Side-chain swaps in a minibinder against Apibacter TonB

The target is protein TonB from Apibacter, possibly just one domain of it, and the binder is a 77-residue minibinder. Nothing here comes from an assay: both the structures and the effects on binding are computed.

Target sequence: MLRKTIHTFISYLTVILLINSLNAQEFKKASHTNKIYEPSQVRIKGEYEGGKQQLFKILSSNLEYPTKALQNHIQGKVIVKFIIEKNGTITNFEILKDIGYQCADEIIRVLKKTQARWNSAKINKKRVRSYYILQVNFKIPSDQSKPYIQDDNN

Starting design: MPEVRMLYMFEINDDEILHVFIVEITHSDGTVERFVVYVRPNGTQILRIRDGDDVWDLVVTVSADGSFRLPLRRVRR

Backbone model:
């Protein structure tokens, strides 16, 4: 009687431990698949379709200096971080450095035109989520920026 | 002679610096054009400007430190 009761409790505890172990494996597996890698942690980095030159062309062709930033002579570096997803979309825009006057919003507006046109990072030929960091320096011309006539002798 | 005005600039750098110049050209006849010029550090780009019968070159040179020069040259006849 007592011996059978002990074996029944042991079997019950064994099943509970097995269930908990299986749940822990499932959680660990899901956590691994959701990981977001830093650029230094991947062999093949996430990048825009066509590479940096194509990205910079899109940015330079579409970026506009916000009117209030120009009027207030606002200049400086803006840094935006985002996630390149496995499917080539970009998400989770984070402003790491801002100068205000909607300058960071302008960068994000243009980045949204690049949606689904990114190549994800890879580890062992497998697509992974990764961070991307973009810096744009907003500059207004000074007198030193003016073109000048170079004399060629009349 | 064309009037050349630098409107504003962007420096786009993730691991490499690209200097972007937004240039406005007012021709002698009053027409206005806008150009985007892309220059790497230690690089040169030439924007050729036709103004009536005259031809001008805007030479955009960026030094390795990001400083720049903007000579405007009449092209020799």
């Amino acid at each position: 009687m007592l011996r059978k009761t002990i074996h029944t409790f042991i079997s019950y505890l064994t099943v509970i431990l097995l269930i908990n172990s299986l749940n822990a494996q499932e959680f660990k597996k899901a956590s691994h698949t959701n990981k977001i890698y830093e650029p230094s942690q991947v062999r093949i980095k996430g990048e825009y379709e066509g590479g940096k030159q194509q990205l910079f062309k899109i940015l330079s062709s579409n970026l506009e200096y916000p009117t209030k930033a120009l009027q207030n002579h606002i200049q400086g570096k803006v840094i935006v971080k985002f996630i390149i997803e496995k499917n080539g979309t970009i998400t989770n825009f984070e402003i790491l450095k801002d100068i205000g006057y909607q300058c960071a919003d302008e960068i994000i507006r243009v980045l949204k035109k690049t949606q689904a046109r990114w190549n994800s990072a890879k580890i062992n030929k497998k697509r992974v989520r990764s961070y991307y960091i973009l810096q744009v320096n907003f500059k207004i011309p000074s007198d030193q920026s003016k073109p000048y006539i170079q004399d060629d002798n009349n | 002679m064309p009037e050349v005005r630098m409107l504003y600039m962007f420096e786009i750098n993730d691991d490499e610096i690209l200097h972007v110049f937004i240039v406005e050209i007012t021709h002698s006849d009053g027409t206005v054009e806008r150009f985007v010029v892309y220059v790497r550090p230690n690089g040169t780009q030439i924007l050729r400007i036709r103004d009536g019968d005259d031809v001008w070159d805007l030479v955009v040179t960026v030094s390795a430190d990001g400083s720049f020069r903007l000579p405007l040259r009449r092209v020799r006849r």

The binder's first strand lies alongside a target strand, with Met9, Glu11 and Asn13 making backbone hydrogen bonds to target Lys139, Asn137 and Gln135. Binder Tyr8, Phe10 and Ile12 cover a largely hydrophobic patch that includes target Phe56, Leu63 and Tyr65. Farther along, binder Leu70 and Leu72 pair with the backbone of a target loop at Tyr148 and Gln150.

Every swap is in the binder. Each variant is built on and compared with the template, meaning the best design so far.

1. Asn13Arg/Phe68Tyr. The Asn13 side chain hydrogen-bonds to target Gln135, and Phe68 rests on target Ser145. This variant is predicted to bind better and becomes the template. Arg13 keeps the backbone pairing and lies against Gln135, Tyr68 stays on Ser145, and binder Glu16 reaches target Lys52, although Glu11 loses some contacts. Either swap could account for the gain.

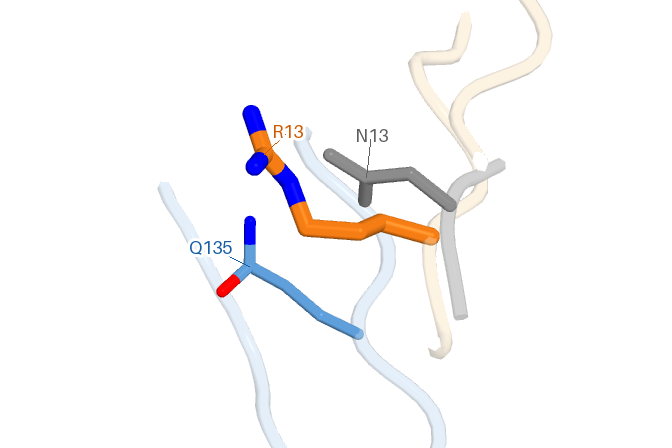
Asn13Arg beside target Gln135, with the old side chain gray, the new one orange and the target's residues blue. In every panel, a dashed line is a polar contact in that particular model; the text goes by what most predictions agree on, which may be fewer bonds.

2. Asp14Glu/Leu70Lys. Asp14 forms a salt bridge with target Lys52, hydrogen-bonds to target Tyr132 and touches target Phe56. Binder Leu70 covers target Ser145 and Pro147. Predicted binding falls far below the template's. No reliable bound arrangement emerges, but a longer acid may overshoot its partners, and lysine may put a charge where a nonpolar group fits.

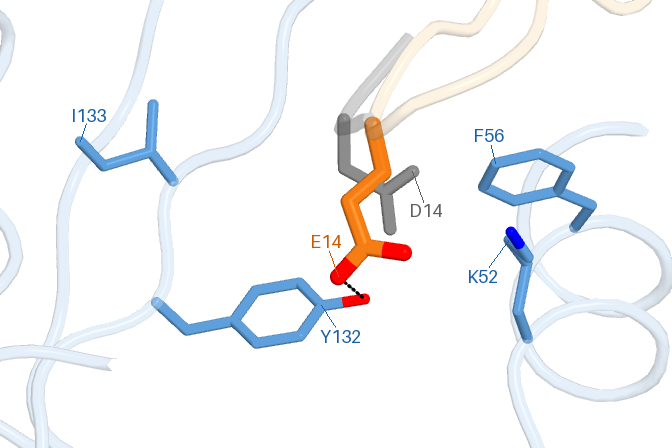
Asp14Glu with target Lys52, Phe56, Tyr132 and Ile133.

3. Tyr8Leu/Tyr68Asn. Tyr8 leans on target Tyr65, and Tyr68 on target Ser145. Computationally, this binder compares very unfavorably with the template. Its placement is too uncertain to read contacts from, though removing both rings plausibly costs packing surface.

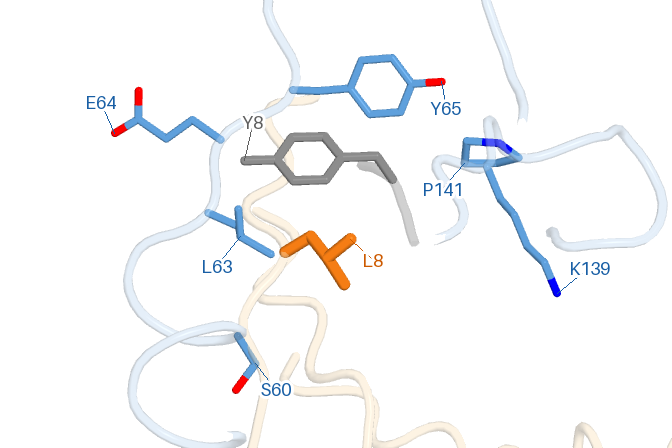
Tyr8Leu overlaid on the template's pose, near target Ser60, Leu63, Glu64, Tyr65, Lys139 and Pro141.

4. Tyr8Glu/Leu70Ala. Tyr8 contacts target Tyr65, while binder Leu70 lies over target Ser145 and Pro147. The variant is predicted to bind far worse, again without a dependable position on the target. Glutamate probably suits the aromatic neighbor poorly, and alanine may leave a gap over the proline.

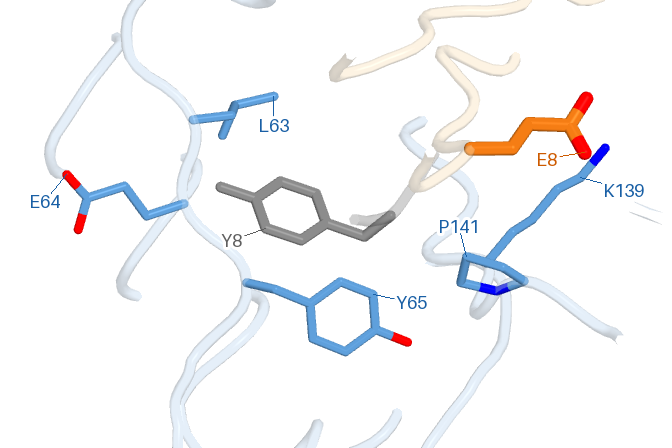
Tyr8Glu overlaid on the template's pose, near target Leu63, Glu64, Tyr65, Lys139 and Pro141.

5. Val23Phe/Phe35Glu. These positions, on the binder's second and third strands, have no consistent contact with the target. Modelled binding far outperforms the template's, and both swaps carry forward. Phe23 now reaches target Pro147, while Glu35 stays off the interface. Aromatic rings pack well against proline, which offers an explanation, but neither swap is tested alone.

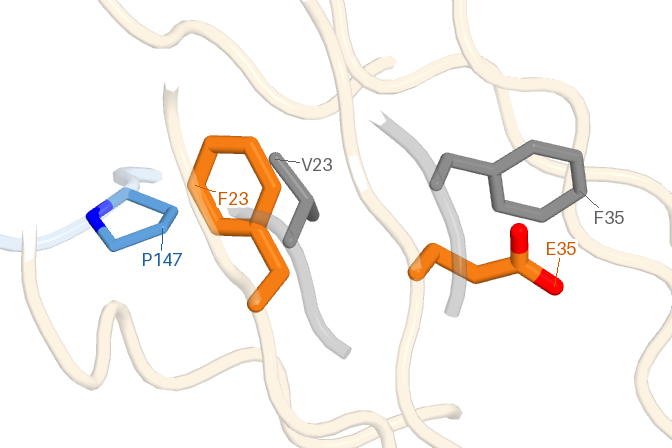
Val23Phe/Phe35Glu with target Pro147.

6. Tyr8Val/Glu16Gly. In this template Tyr8 touches the target's Tyr65 and Leu70, and Glu16 sits in a loop against target Lys52. The computed comparison with the template is very unfavorable. Val8 keeps both neighbors, Gly16 loses Lys52, and binder Phe10 and Ile12 lose target Glu64 and Leu63, respectively. Valine may fill the patch less well, or glycine may loosen the loop.

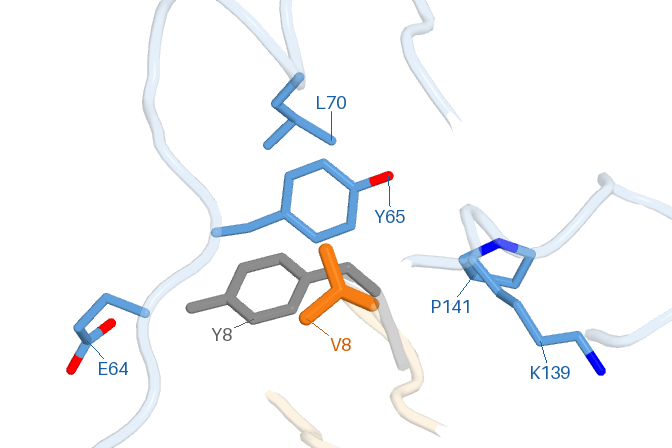
Tyr8Val with target Glu64, Tyr65, Leu70, Lys139 and Pro141.

7. Ile12Leu/Tyr68Thr. Ile12 nestles among target Phe56, Leu59 and Leu63, and Tyr68 meets target Ser145. The variant is expected to bind worse. Leu12 trades Leu63 for target Val136, and Thr68 only grazes Ser145. Poorer fit at either position may outweigh the contacts gained by binder Glu11 and Leu70.

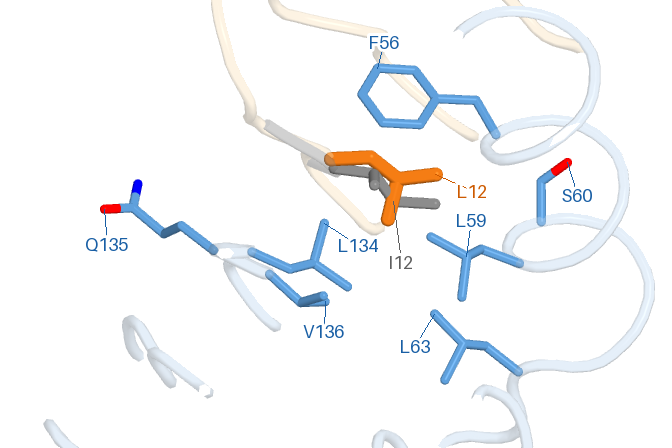
Ile12Leu among target Phe56, Leu59, Ser60, Leu63 and Val136.

8. Tyr38Ser. Tyr38, on the third strand, presses against Ser60 in a target helix. This variant outperforms the template in predicted binding and replaces it. Ser38 makes a hydrogen bond to Ser60, suggesting that a small polar partner suits this spot better than a bulky ring.

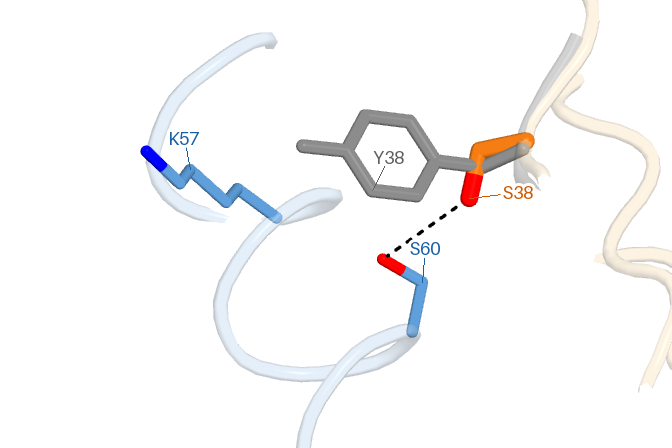
Tyr38Ser with target Lys57 and Ser60.

9. Met9Leu/Pro71Leu. Met9 lies against target Lys139 and Pro141, and Pro71 against target Tyr148 and Gln150. Computationally, this binder is comparable to the template, which stays. Leu9 keeps its backbone pairing but loses Pro141, and Leu71 loses Gln150. New contacts, including a salt bridge from binder Arg74 to target Asp151, may compensate.

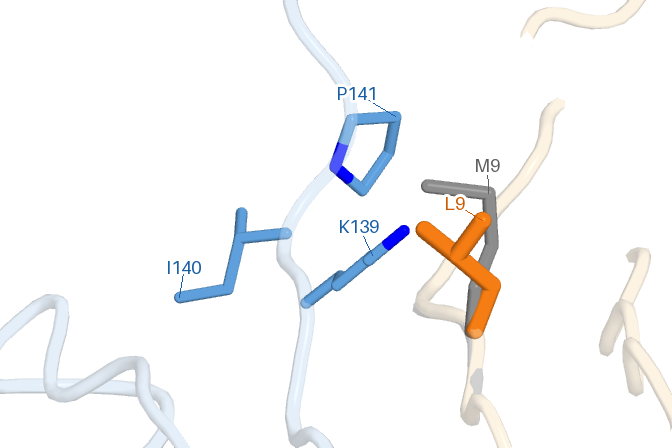
Met9Leu with target Lys139, Ile140 and Pro141.

10. Arg69His/Arg73Met. Arg69 only brushes target Tyr148, whereas Arg73 lies against target Gln150 and hydrogen-bonds to it. The variant is predicted to bind about as well and is not kept. His69 remains marginal and Met73 scarcely reaches Gln150, so that hydrogen bond seems to contribute little.

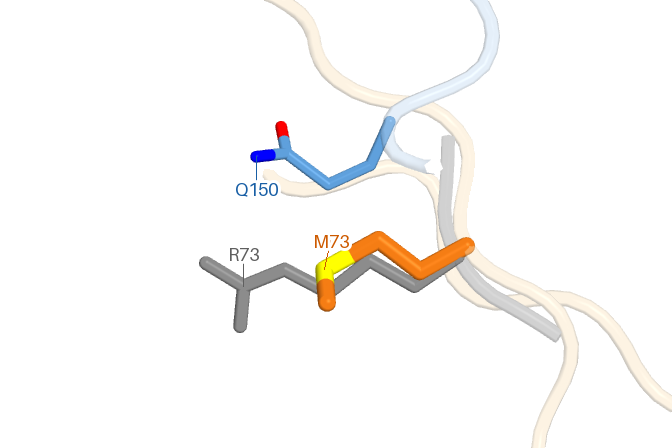
Arg73Met beside target Gln150.

11. Glu11Tyr/Asp14Asn. Both acids form salt bridges, Glu11 with target Lys139 and Asp14 with target Lys52. Modelled binding underperforms the template's by a wide margin. Tyr11 rests on target Asn137 and Lys139, while Asn14 leaves target Phe56 and hydrogen-bonds to the backbone of target Ile133 instead of to Tyr132. Both salt bridges disappear, a likely source of the penalty.

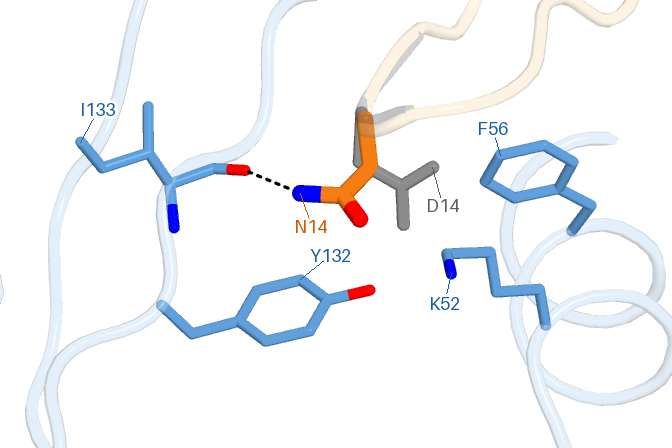
Asp14Asn with target Lys52, Phe56, Tyr132 and Ile133.

12. Met6Val/Pro71Leu. Met6 touches target Pro141 and Ser145, and Pro71 touches target Tyr148 and Gln150. Computed binding is comparable, so the template is unchanged. Val6 keeps both partners, suggesting that a shorter hydrophobic group suffices. Leu71 again loses Gln150, which gains a backbone hydrogen bond with binder Arg74.

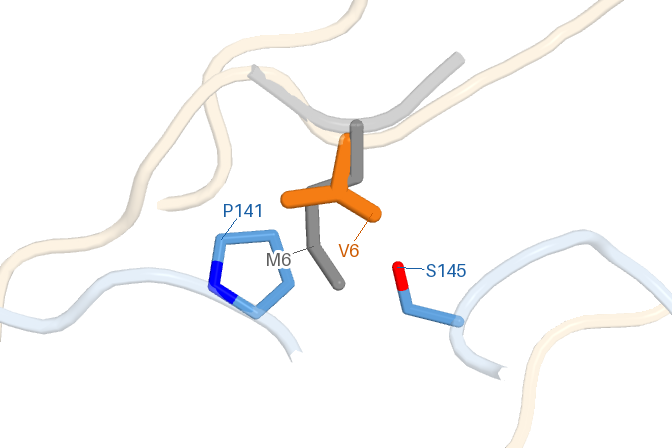
Met6Val with target Pro141 and Ser145.

13. Arg13Ser/Pro71Val. Arg13 runs along target Gln135, and Pro71 meets target Tyr148 and Gln150. The variant is expected to bind about as well, and the template stands. Ser13 retains only the backbone pairing and Val71 only Gln150. Binder Tyr68 loses target Ser145, while Glu11 gains contacts. Position 13 probably contributes mainly through its backbone.

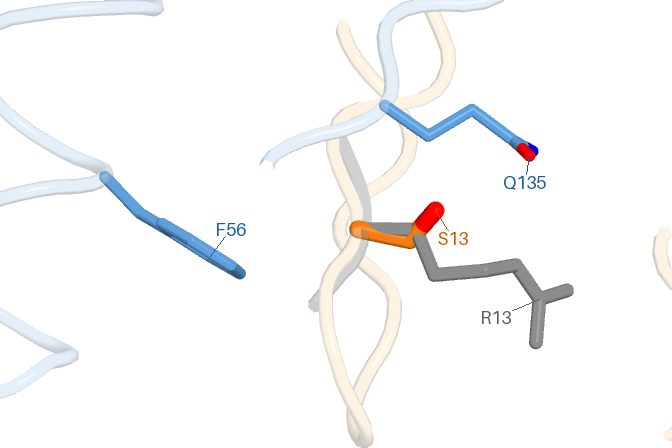
Arg13Ser with target Phe56 and Gln135.

14. Glu11Pro. Glu11 pairs with the backbone of target Asn137 and forms a salt bridge with target Lys139. Predicted binding trails far behind the template's. Pro11 touches both residues and retains backbone bonding to Asn137, so the contacts alone explain little. Proline lacks an amide hydrogen and restricts the backbone, which probably strains the paired strand.

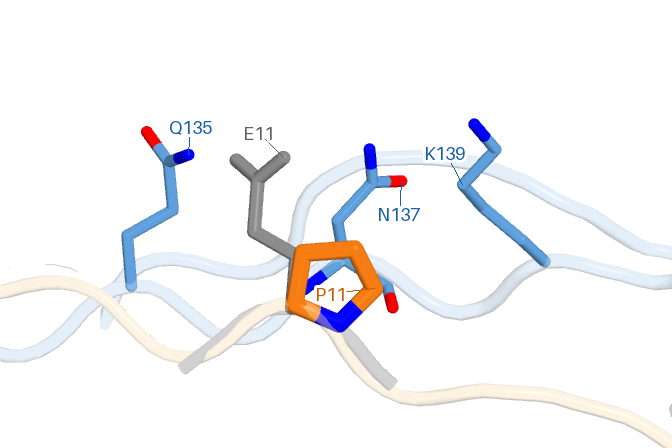
Glu11Pro with target Gln135, Asn137 and Lys139.

15. Ile12Ser/Leu70Val. Ile12 sits against target Phe56, Leu59, Ser60 and Leu63, and binder Leu70 against target Pro147. Computationally, this binder fares far worse than the template and cannot be placed with confidence. Serine likely leaves the hydrophobic patch unfilled, and valine's shorter reach may add to the loss.

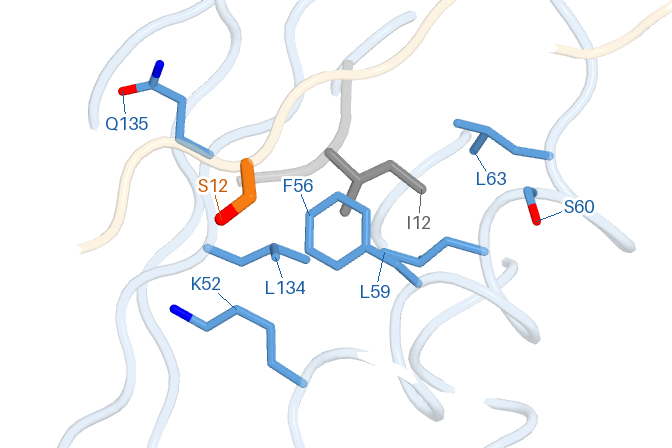
Ile12Ser among target Phe56, Leu59, Ser60, Leu63 and Leu134.

16. Glu11Ile. Glu11 offers its backbone to target Asn137 and its charge to target Lys139. The variant is predicted to bind about as well and is not adopted. Ile11 keeps the pairing and rests against Lys139, while binder Ile12 and Ser38 lose target Ser60. The salt bridge appears dispensable with a strand-friendly replacement, supporting a backbone explanation for the proline result.

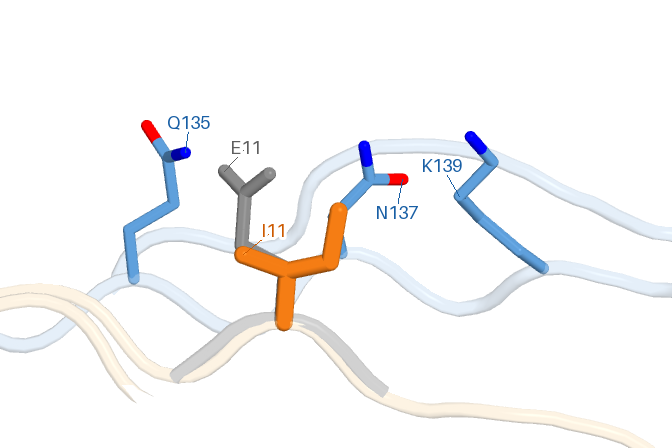
Glu11Ile with target Gln135, Asn137 and Lys139.

17. Leu70Phe/Leu72Met. These binder leucines touch target Pro147 and Ile149, respectively, and both bond to the target loop's backbone. Modelled binding parallels that of the template, which is retained. Met72 preserves its position's contacts. Phe70 spreads over target Ser145, Lys146 and Pro147 but loses the backbone bond to Tyr148, and binder Tyr68 comes off Ser145. These changes may roughly cancel.

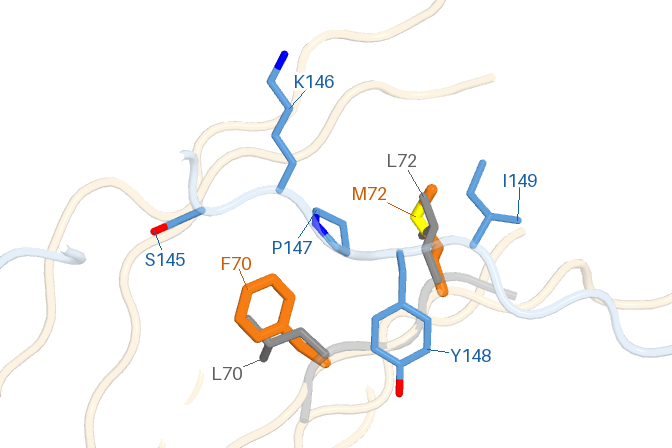
Leu70Phe/Leu72Met along target Ser145, Lys146, Pro147, Tyr148 and Ile149.

The best design overall is variant 8, which carries Asn13Arg/Val23Phe/Phe35Glu/Tyr38Ser/Phe68Tyr. It is predicted to bind far better than the start, with a confidently modelled interface.

Final sequence: MPEVRMLYMFEIRDDEILHVFIFEITHSDGTVEREVVSVRPNGTQILRIRDGDDVWDLVVTVSADGSYRLPLRRVRR

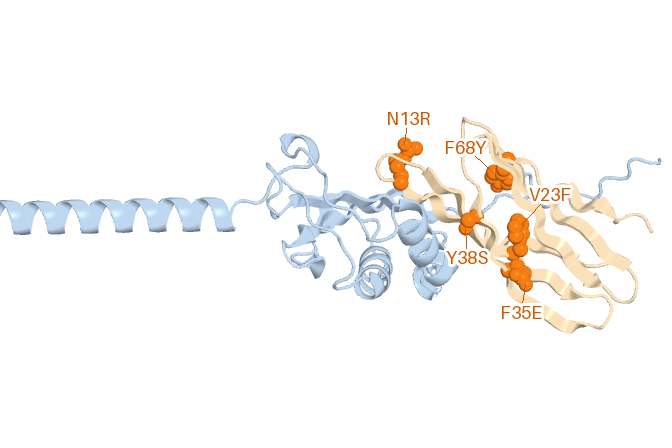
The final complex, with the target pale blue, the binder pale orange and side chains that differ from the start as orange spheres.

Against this target, the predictions favor backbone pairing through binder positions 9, 11 and 13, backed by large nonpolar side chains: Tyr8, Ile12 and the unvaried Phe10. They also favor a short acid at 14 facing target Lys52 and Tyr132, and a small hydrogen-bonding residue at 38 facing target Ser60. Along the target loop, they favor backbone pairing at binder position 72 and a sizable hydrophobic residue, leucine or phenylalanine, at 70. Phe23 with Glu35 gives the largest predicted gain, although the ring's contact with target Pro147 is not a steady feature of the final model. Binder positions 6, 9, 13, 69 and 71 to 73 appear tolerant of the side chains tried.

The clearest thing to avoid is proline at binder position 11. The predictions also disfavor variants that remove the ring at 8, alter Ile12 or Asp14, put glycine at 16, or place a small residue at 68 or a small or charged one at 70. Those swaps all come in pairs, so their individual costs remain inferences.